A minibinder against a bacterial carrier domain

A leucine near the start of a helix, with an aspartate close by, marked one end of the site on the target, a bacterial carrier domain-containing protein. From there a hydrophobic strip ran between charged residues.

Target: MISKRLKNTILKTLALEDCRIDDDMTADQVPGWDSLNHVRVILAVEKEYSIRLKGLEILKLKTIGELQKLVDSKLSKS

Starting binder, 82 residues: SSLARAILDFLYNKFKSNEELDEKEIEAEFEKRVKKLSDEDEQERLLVFGKLIIKSAAQGGKKRRKEALEILKVMKEMAANQ

Predicted complex (target, then binder):
């Protein structure tokens, strides 16, 4: 399940207002989520959550649900 | 880091020029420069971002090249402020 915080970060970065975001979607199913905007989305997510993703983690991402799990994993280290 | 910023400067200047882009040549030089970074996590991360940017700028038209410059400018400013 995709949190409101993550959905808002993605939509703001892509300049989308009413796009549906579901956890089984891939980047190519979201309007404007091309290679360059993939970089922008990752940077925006890192800034929003104050986290840093590793290169291999970024490369392996396929679905928005996987991005949510990765974010959750980084935040649960307390 | 200053070296990471210099690597981003290399890409920025390549894409800003009016010269034809050779994706393989730019990627090879980019990788060579990234390998000089001491932090392996920084290397891997910069390789992922840089390859996406290089591919899009080299395979895209004028619009994609301009978009790549904008992202590189942001990344350079972030590197300069840290």
């Amino acid at each position: 399940m995709i949190s409101k915080r993550l959905k808002n970060t993605i939509l703001k970065t892509l300049a989308l207002e009413d796009c549906r975001i579901d956890d089984d979607m891939t980047a190519d199913q979201v309007p404007g989520w091309d290679s360059l905007n993939h970089v922008r989305v990752i940077l925006a997510v890192e800034k929003e959550y104050s986290i840093r993703l590793k290169g291999l983690e970024i490369l392996k991402l396929k679905t928005i649900g996987e991005l949510q799990k990765l974010v959750d994993s980084k935040l649960s280290k307390s | 880091s200053s070296l990471a910023r210099a690597i981003l400067d290399f890409l920025y200047n390549k894409f800003k020029s009016n010269e034809e882009l050779d994706e393989k040549e730019i990627e090879a030089e980019f990788e060579k420069r990234v390998k000089k970074l001491s932090d392996e996590d920084e290397q891997e991360r910069l390789l992922v971002f840089g390859k996406l940017i290089i591919k899009s700028a080299a395979q895209g038209g004028k619009k994609r090249r301009k978009e790549a410059l904008e992202i590189l400018k942001v990344m350079k400013e972030m590197a300069a402020n840290q």

The binder's third and fourth helices covered that leucine, Leu36, along with target Val39, Ile42, Leu43 and Ile58, while target Asp34, Arg40 and Glu46 supplied salt bridges. All structures and binding outcomes here were computed, and none was measured. Each design was made from the best design so far, and only improvements were carried forward.

1. Introduced into this binder, E44D, F49K and E67D were a predicted setback for binding. Binder Lys49 lacked the phenylalanine's contacts with target Ile42 and Ile58, and replaced binder Arg45 as the partner of target Glu46. Both new aspartates found polar partners, so a charge on the hydrophobic strip was the likeliest cause, though it was not isolated.

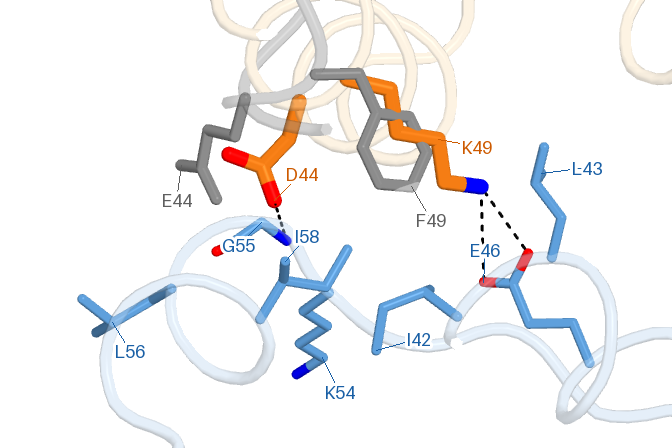
F49K and E44D, with old side chains gray, new ones orange, and target residues including Ile42, Glu46 and Gly55 blue. In every panel, a dashed line is a polar contact in that particular model; a bond that most other predictions lack is treated as absent in the text.

2. Once I71A was in the sequence, predicted affinity was lower. Ile71, on the binder's fourth helix, had rested against target Leu36 and Arg40. Alanine only grazed the target, probably being too short to fill that space.

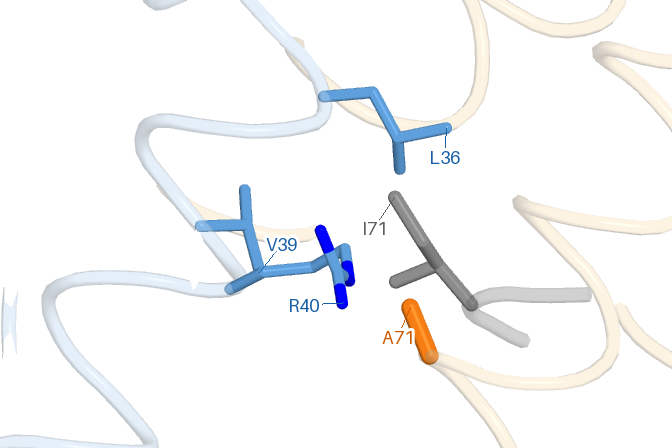
I71A beside target Leu36, Val39 and Arg40.

3. Checked in silico, E67R looked like an upgrade. Binder Glu67 had faced a like charge in target Asp34. Arginine took over the salt bridge to that aspartate from binder Arg64, lay against target Leu36 and hydrogen-bonded to Asn37. Its long stem and positive tip apparently suited this mixed surface, and it was kept.

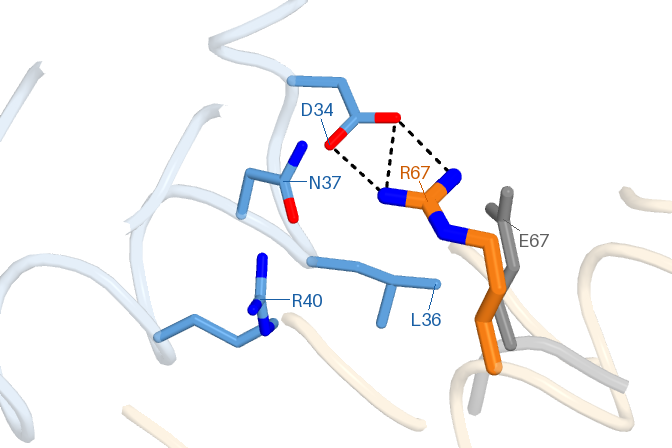
E67R with target Asp34, Leu36, Asn37 and Arg40.

4. Swapped into the best design so far, Y12K, D22N and F49L boosted modelled binding, and all were retained. Binder positions 12 and 22 made no lasting target contact. Leu49 touched less of the strip than phenylalanine, but binder Ile53 and Met75 now reached target Val39 and Leu43, and binder Asp41 paired with target Lys54. The smaller residue may have let the helices settle, although its share was not separated.

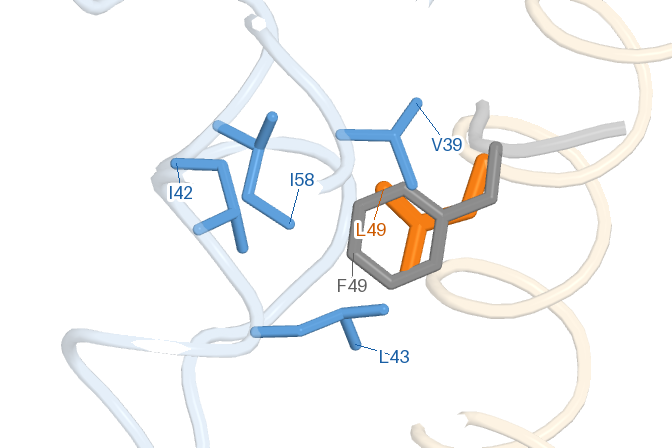
F49L against target Val39, Ile42, Leu43 and Ile58.

5. The computed effect of V74L on binding was neutral. Binder Val74, on the fourth helix, had only brushed target Leu43. The longer leucine made fuller contact, to no evident benefit.

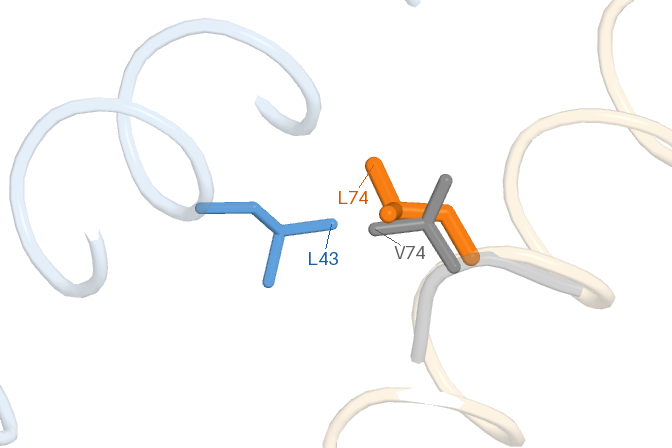
V74L next to target Leu43.

6. Carrying R64Q and Q82F, the binder was expected to attach about as firmly. Binder position 64 skimmed target Leu36 either way, and its charge seemed dispensable now that Arg67 held the salt bridge. The binder's terminal Phe82 leaned on target Arg52, but a chain end may be too mobile to contribute much.

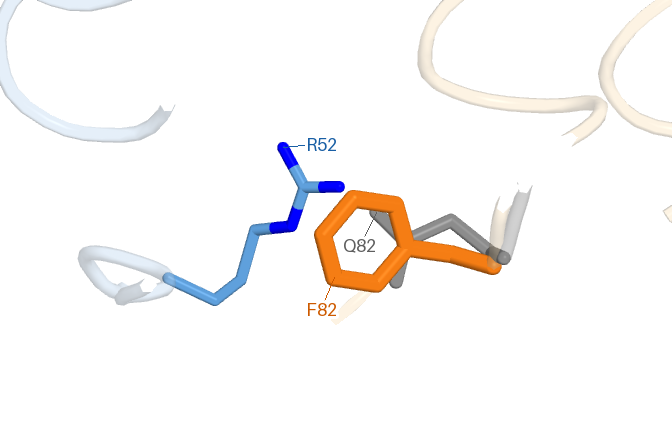
Q82F near target Arg52.

7. Introducing L49V was a setback for predicted binding. Binder Val49 kept target Val39 but lost Ile58, and binder Ile71 also slipped off Val39. Valine, one carbon shorter than leucine, presumably could not span the strip.

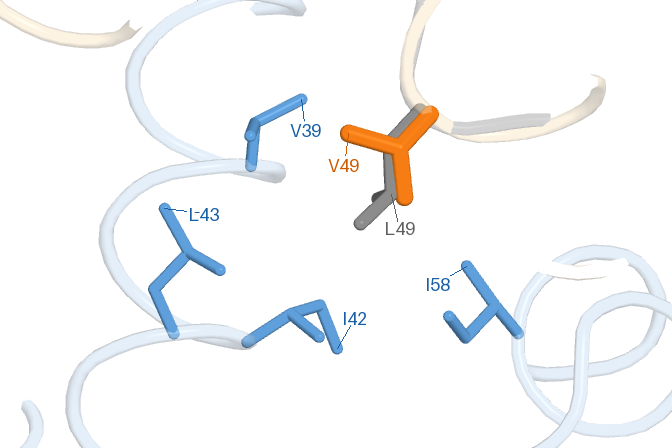
L49V facing target Val39, Ile42, Leu43 and Ile58.

8. With V74E in the sequence, computed affinity was essentially unchanged. Binder Glu74 lay against target Leu43, which valine had scarcely reached. Tolerance of both leucine and glutamate suggested a partly exposed position at the rim.

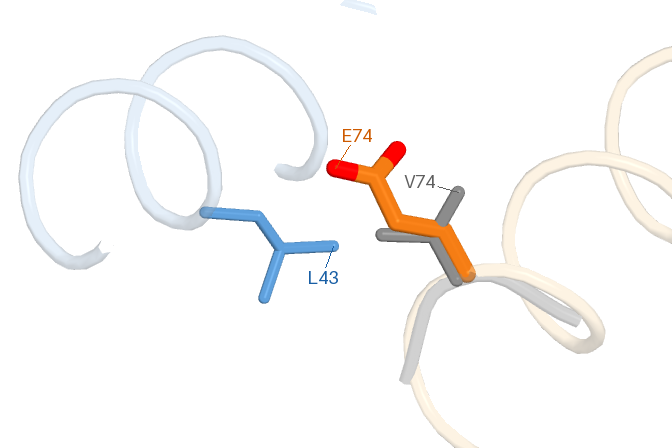
V74E beside target Leu43.

9. Examined computationally, V48P looked like a severe downgrade. Binder Pro48 lost valine's contact with target Ile58. Binder Glu44 and Arg45 lost hydrogen bonds to the target backbone at Leu56 and Leu53, although a new one formed at Gly55. Proline lacks an amide hydrogen and probably distorted the third helix.

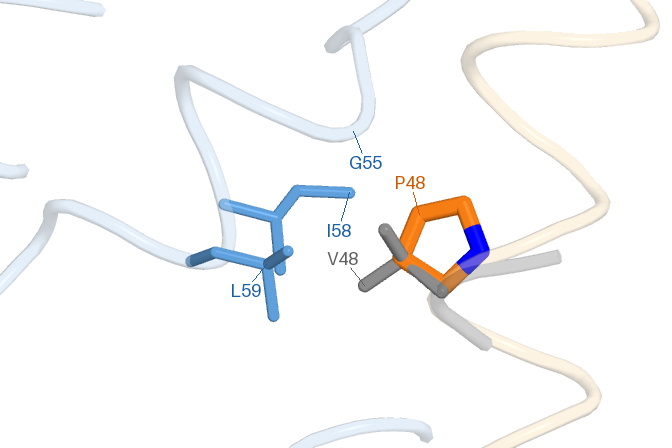
V48P with target Gly55, Ile58 and Leu59.

10. Placed in the best design so far, Q82E did not appreciably alter modelled binding. The binder's last residue hardly met target Arg52 in either form, and the opposite charges formed no salt bridge.

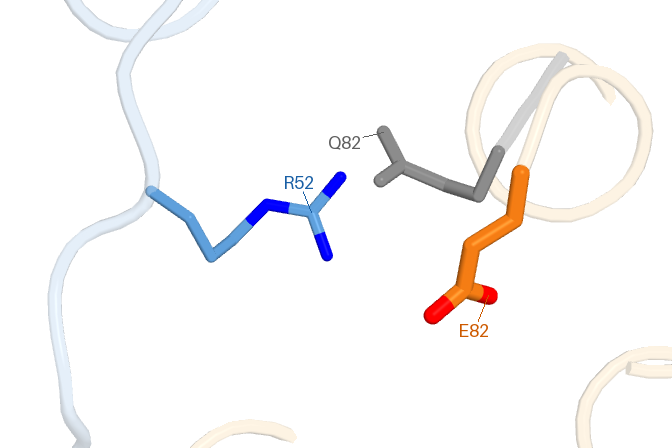
Q82E near target Arg52.

11. The predicted effect of R5M and E44G on binding was positive, and both were carried forward. Binder position 5, on the first helix, had no stable target contact. Gly44 gave up the glutamate's hydrogen bonds to the backbone of target Gly55 and Leu56, and binder Arg45 lost its bond to target Leu53. The contacts did not explain the gain.

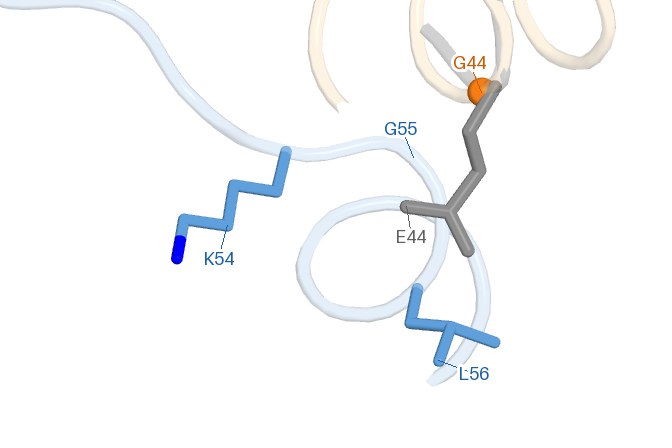
E44G alongside target Lys54, Gly55 and Leu56.

12. Carrying R67E, I71T and V74I, the binder was predicted to attach less firmly. Binder Thr71 kept the isoleucine's partners, and Ile74 remained marginal. Glu67, however, lost the links to target Asp34 and Asn37, while binder Arg64 resumed the salt bridge. The charge reversal plausibly contributed, in keeping with design 3.

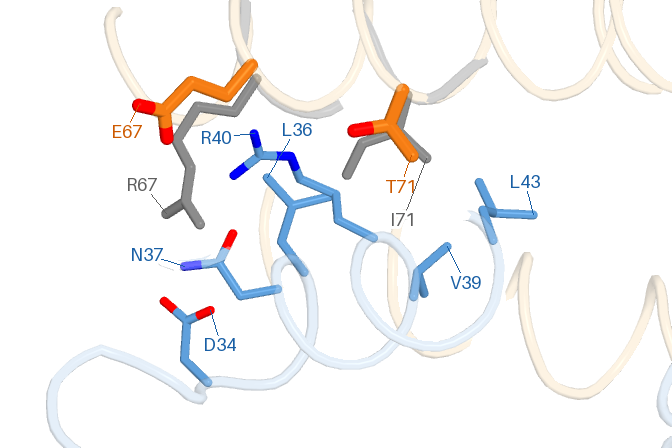
I71T and R67E among target Asp34, Leu36, Asn37, Val39 and Arg40.

13. Introduced together, R45L and S56L were a large setback for predicted binding. The binder could not be placed reliably, so its new contacts were unknown. Leucine could not replace the salt bridge from binder Arg45 to target Glu46, and at binder position 56 it may have crowded target Leu36.

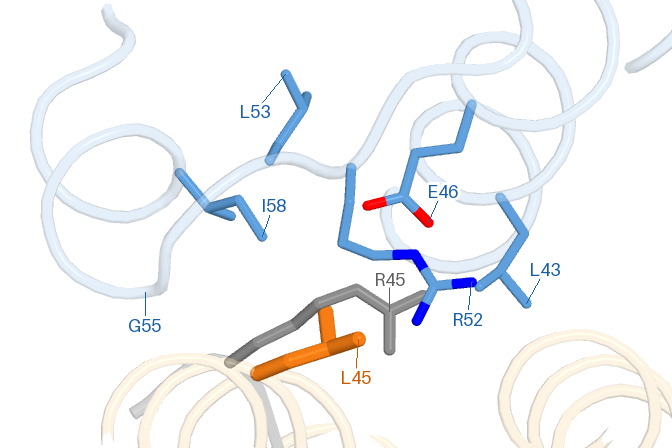
R45L laid onto the earlier design's pose, near target Glu46, Arg52 and Leu53.

14. Once I53W and A68I were in the sequence, modelled affinity was far lower. Binder Trp53 still met target Val39, and Ile68 gained fuller contact with target Leu36. Yet binder Leu49 lost target Ile58 and binder Ile71 lost target Val39, as though the added bulk had propped the surfaces apart.

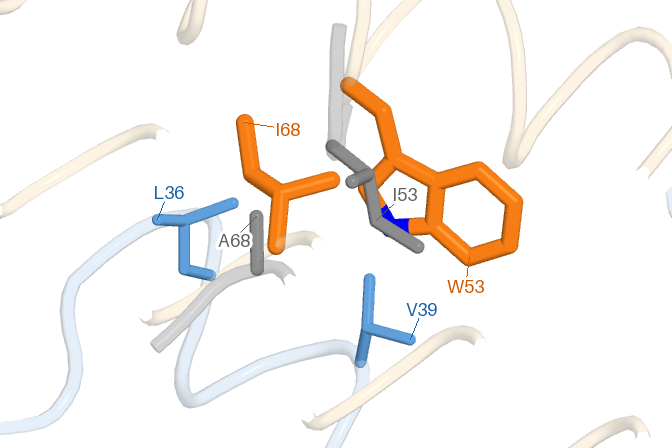
I53W and A68I beside target Leu36 and Val39.

15. Checked in silico, S56W, R67F and I71F looked like a major downgrade. All three original binder residues had touched target Leu36, and no dependable complex emerged with their replacements. The aromatic rings probably overfilled that region, and phenylalanine could not pair with target Asp34.

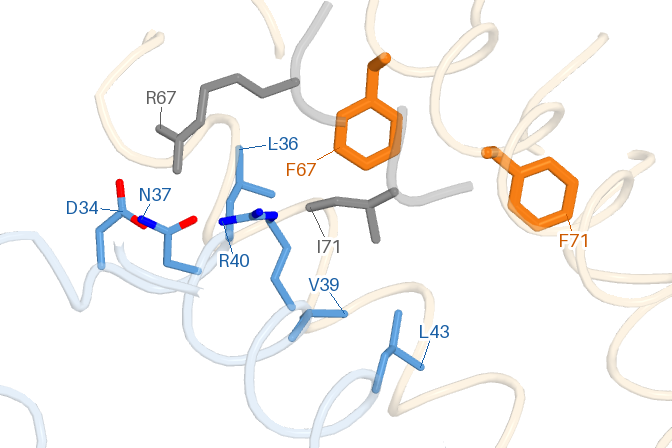
I71F and R67F laid onto the earlier design's pose, around target Asp34, Leu36 and Arg40.

16. Swapped into the best design so far, S56A and R64K left computed binding about the same. Binder Ala56 touched target Leu36 as serine had, suggesting that the hydroxyl was unnecessary. Binder Lys64 also settled against that leucine, without a net gain.

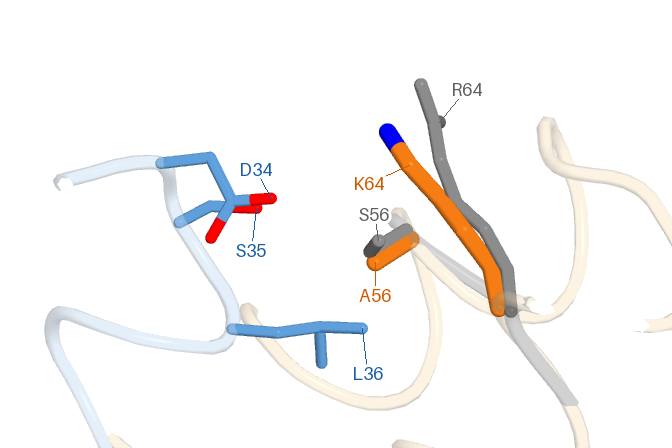
S56A and R64K with target Asp34, Ser35 and Leu36.

17. The predicted effect of L49W, I71K and M78Y was strongly negative. The original binder residues had covered the strip from target Leu36 to Lys47, and the variant yielded no trustworthy arrangement. Excess bulk and a buried charge were both plausible causes, but could not be separated.

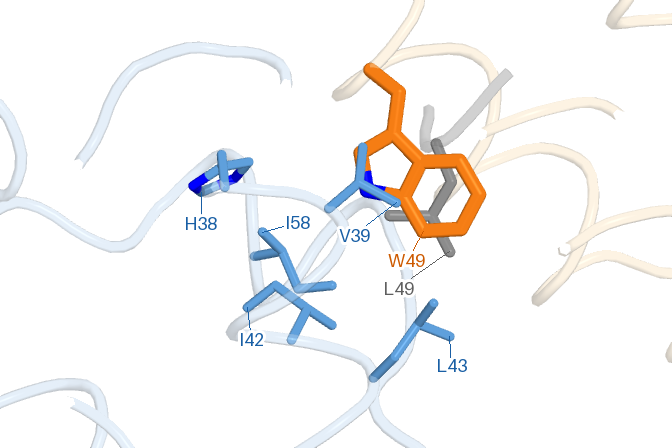
L49W amid target His38, Val39, Ile42, Leu43 and Ile58.

18. Carrying I53W alone, the binder was expected to attach less firmly. Binder Trp53 only grazed target Val39, binder Leu49 lost that residue, and the bridge from binder Asp41 to target Lys54 broke. New contacts with target Asp34 and Ser35 apparently did not compensate. The larger loss in design 14 implied that A68I had done further harm there.

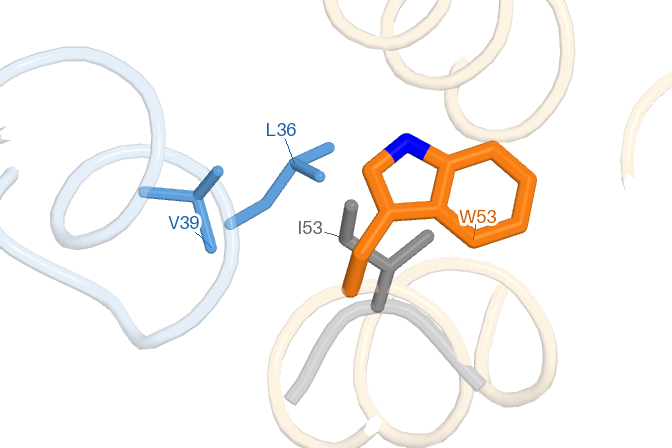
I53W next to target Leu36 and Val39.

Design 11 was the best overall, combining R5M, Y12K, D22N, E44G, F49L and E67R. It was predicted to bind far better than the starting binder, with a confidently modelled interface.

Final binder: SSLAMAILDFLKNKFKSNEELNEKEIEAEFEKRVKKLSDEDEQGRLLVLGKLIIKSAAQGGKKRRKRALEILKVMKEMAANQ

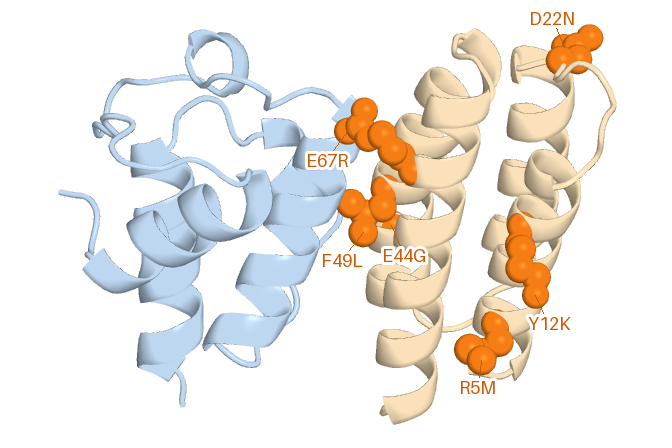
The final complex, with the target pale blue, the binder pale orange and side chains that differ from the start as orange spheres.

The predictions favored medium-sized aliphatic side chains over the target's hydrophobic strip: binder Val48, Leu49, Leu52, Ile53 and Ile71, with Met75 and Met78 covering target Leu43. Position 49 did best with leucine, and position 56 accepted a small serine or alanine. Around this core they favored complementary charges, most clearly binder Arg67 against target Asp34, accompanied by binder Arg45 against target Glu46 and binder Asp41 against target Lys54. Binder positions 64, 74 and 82 were tolerant. The predictions disfavored proline at 48, side chains as short as valine at 49 or alanine at 71, and tryptophan at 53. On the weaker evidence of combined substitutions, they also argued against lysine in the core, loss of Arg45, and added bulk around target Leu36.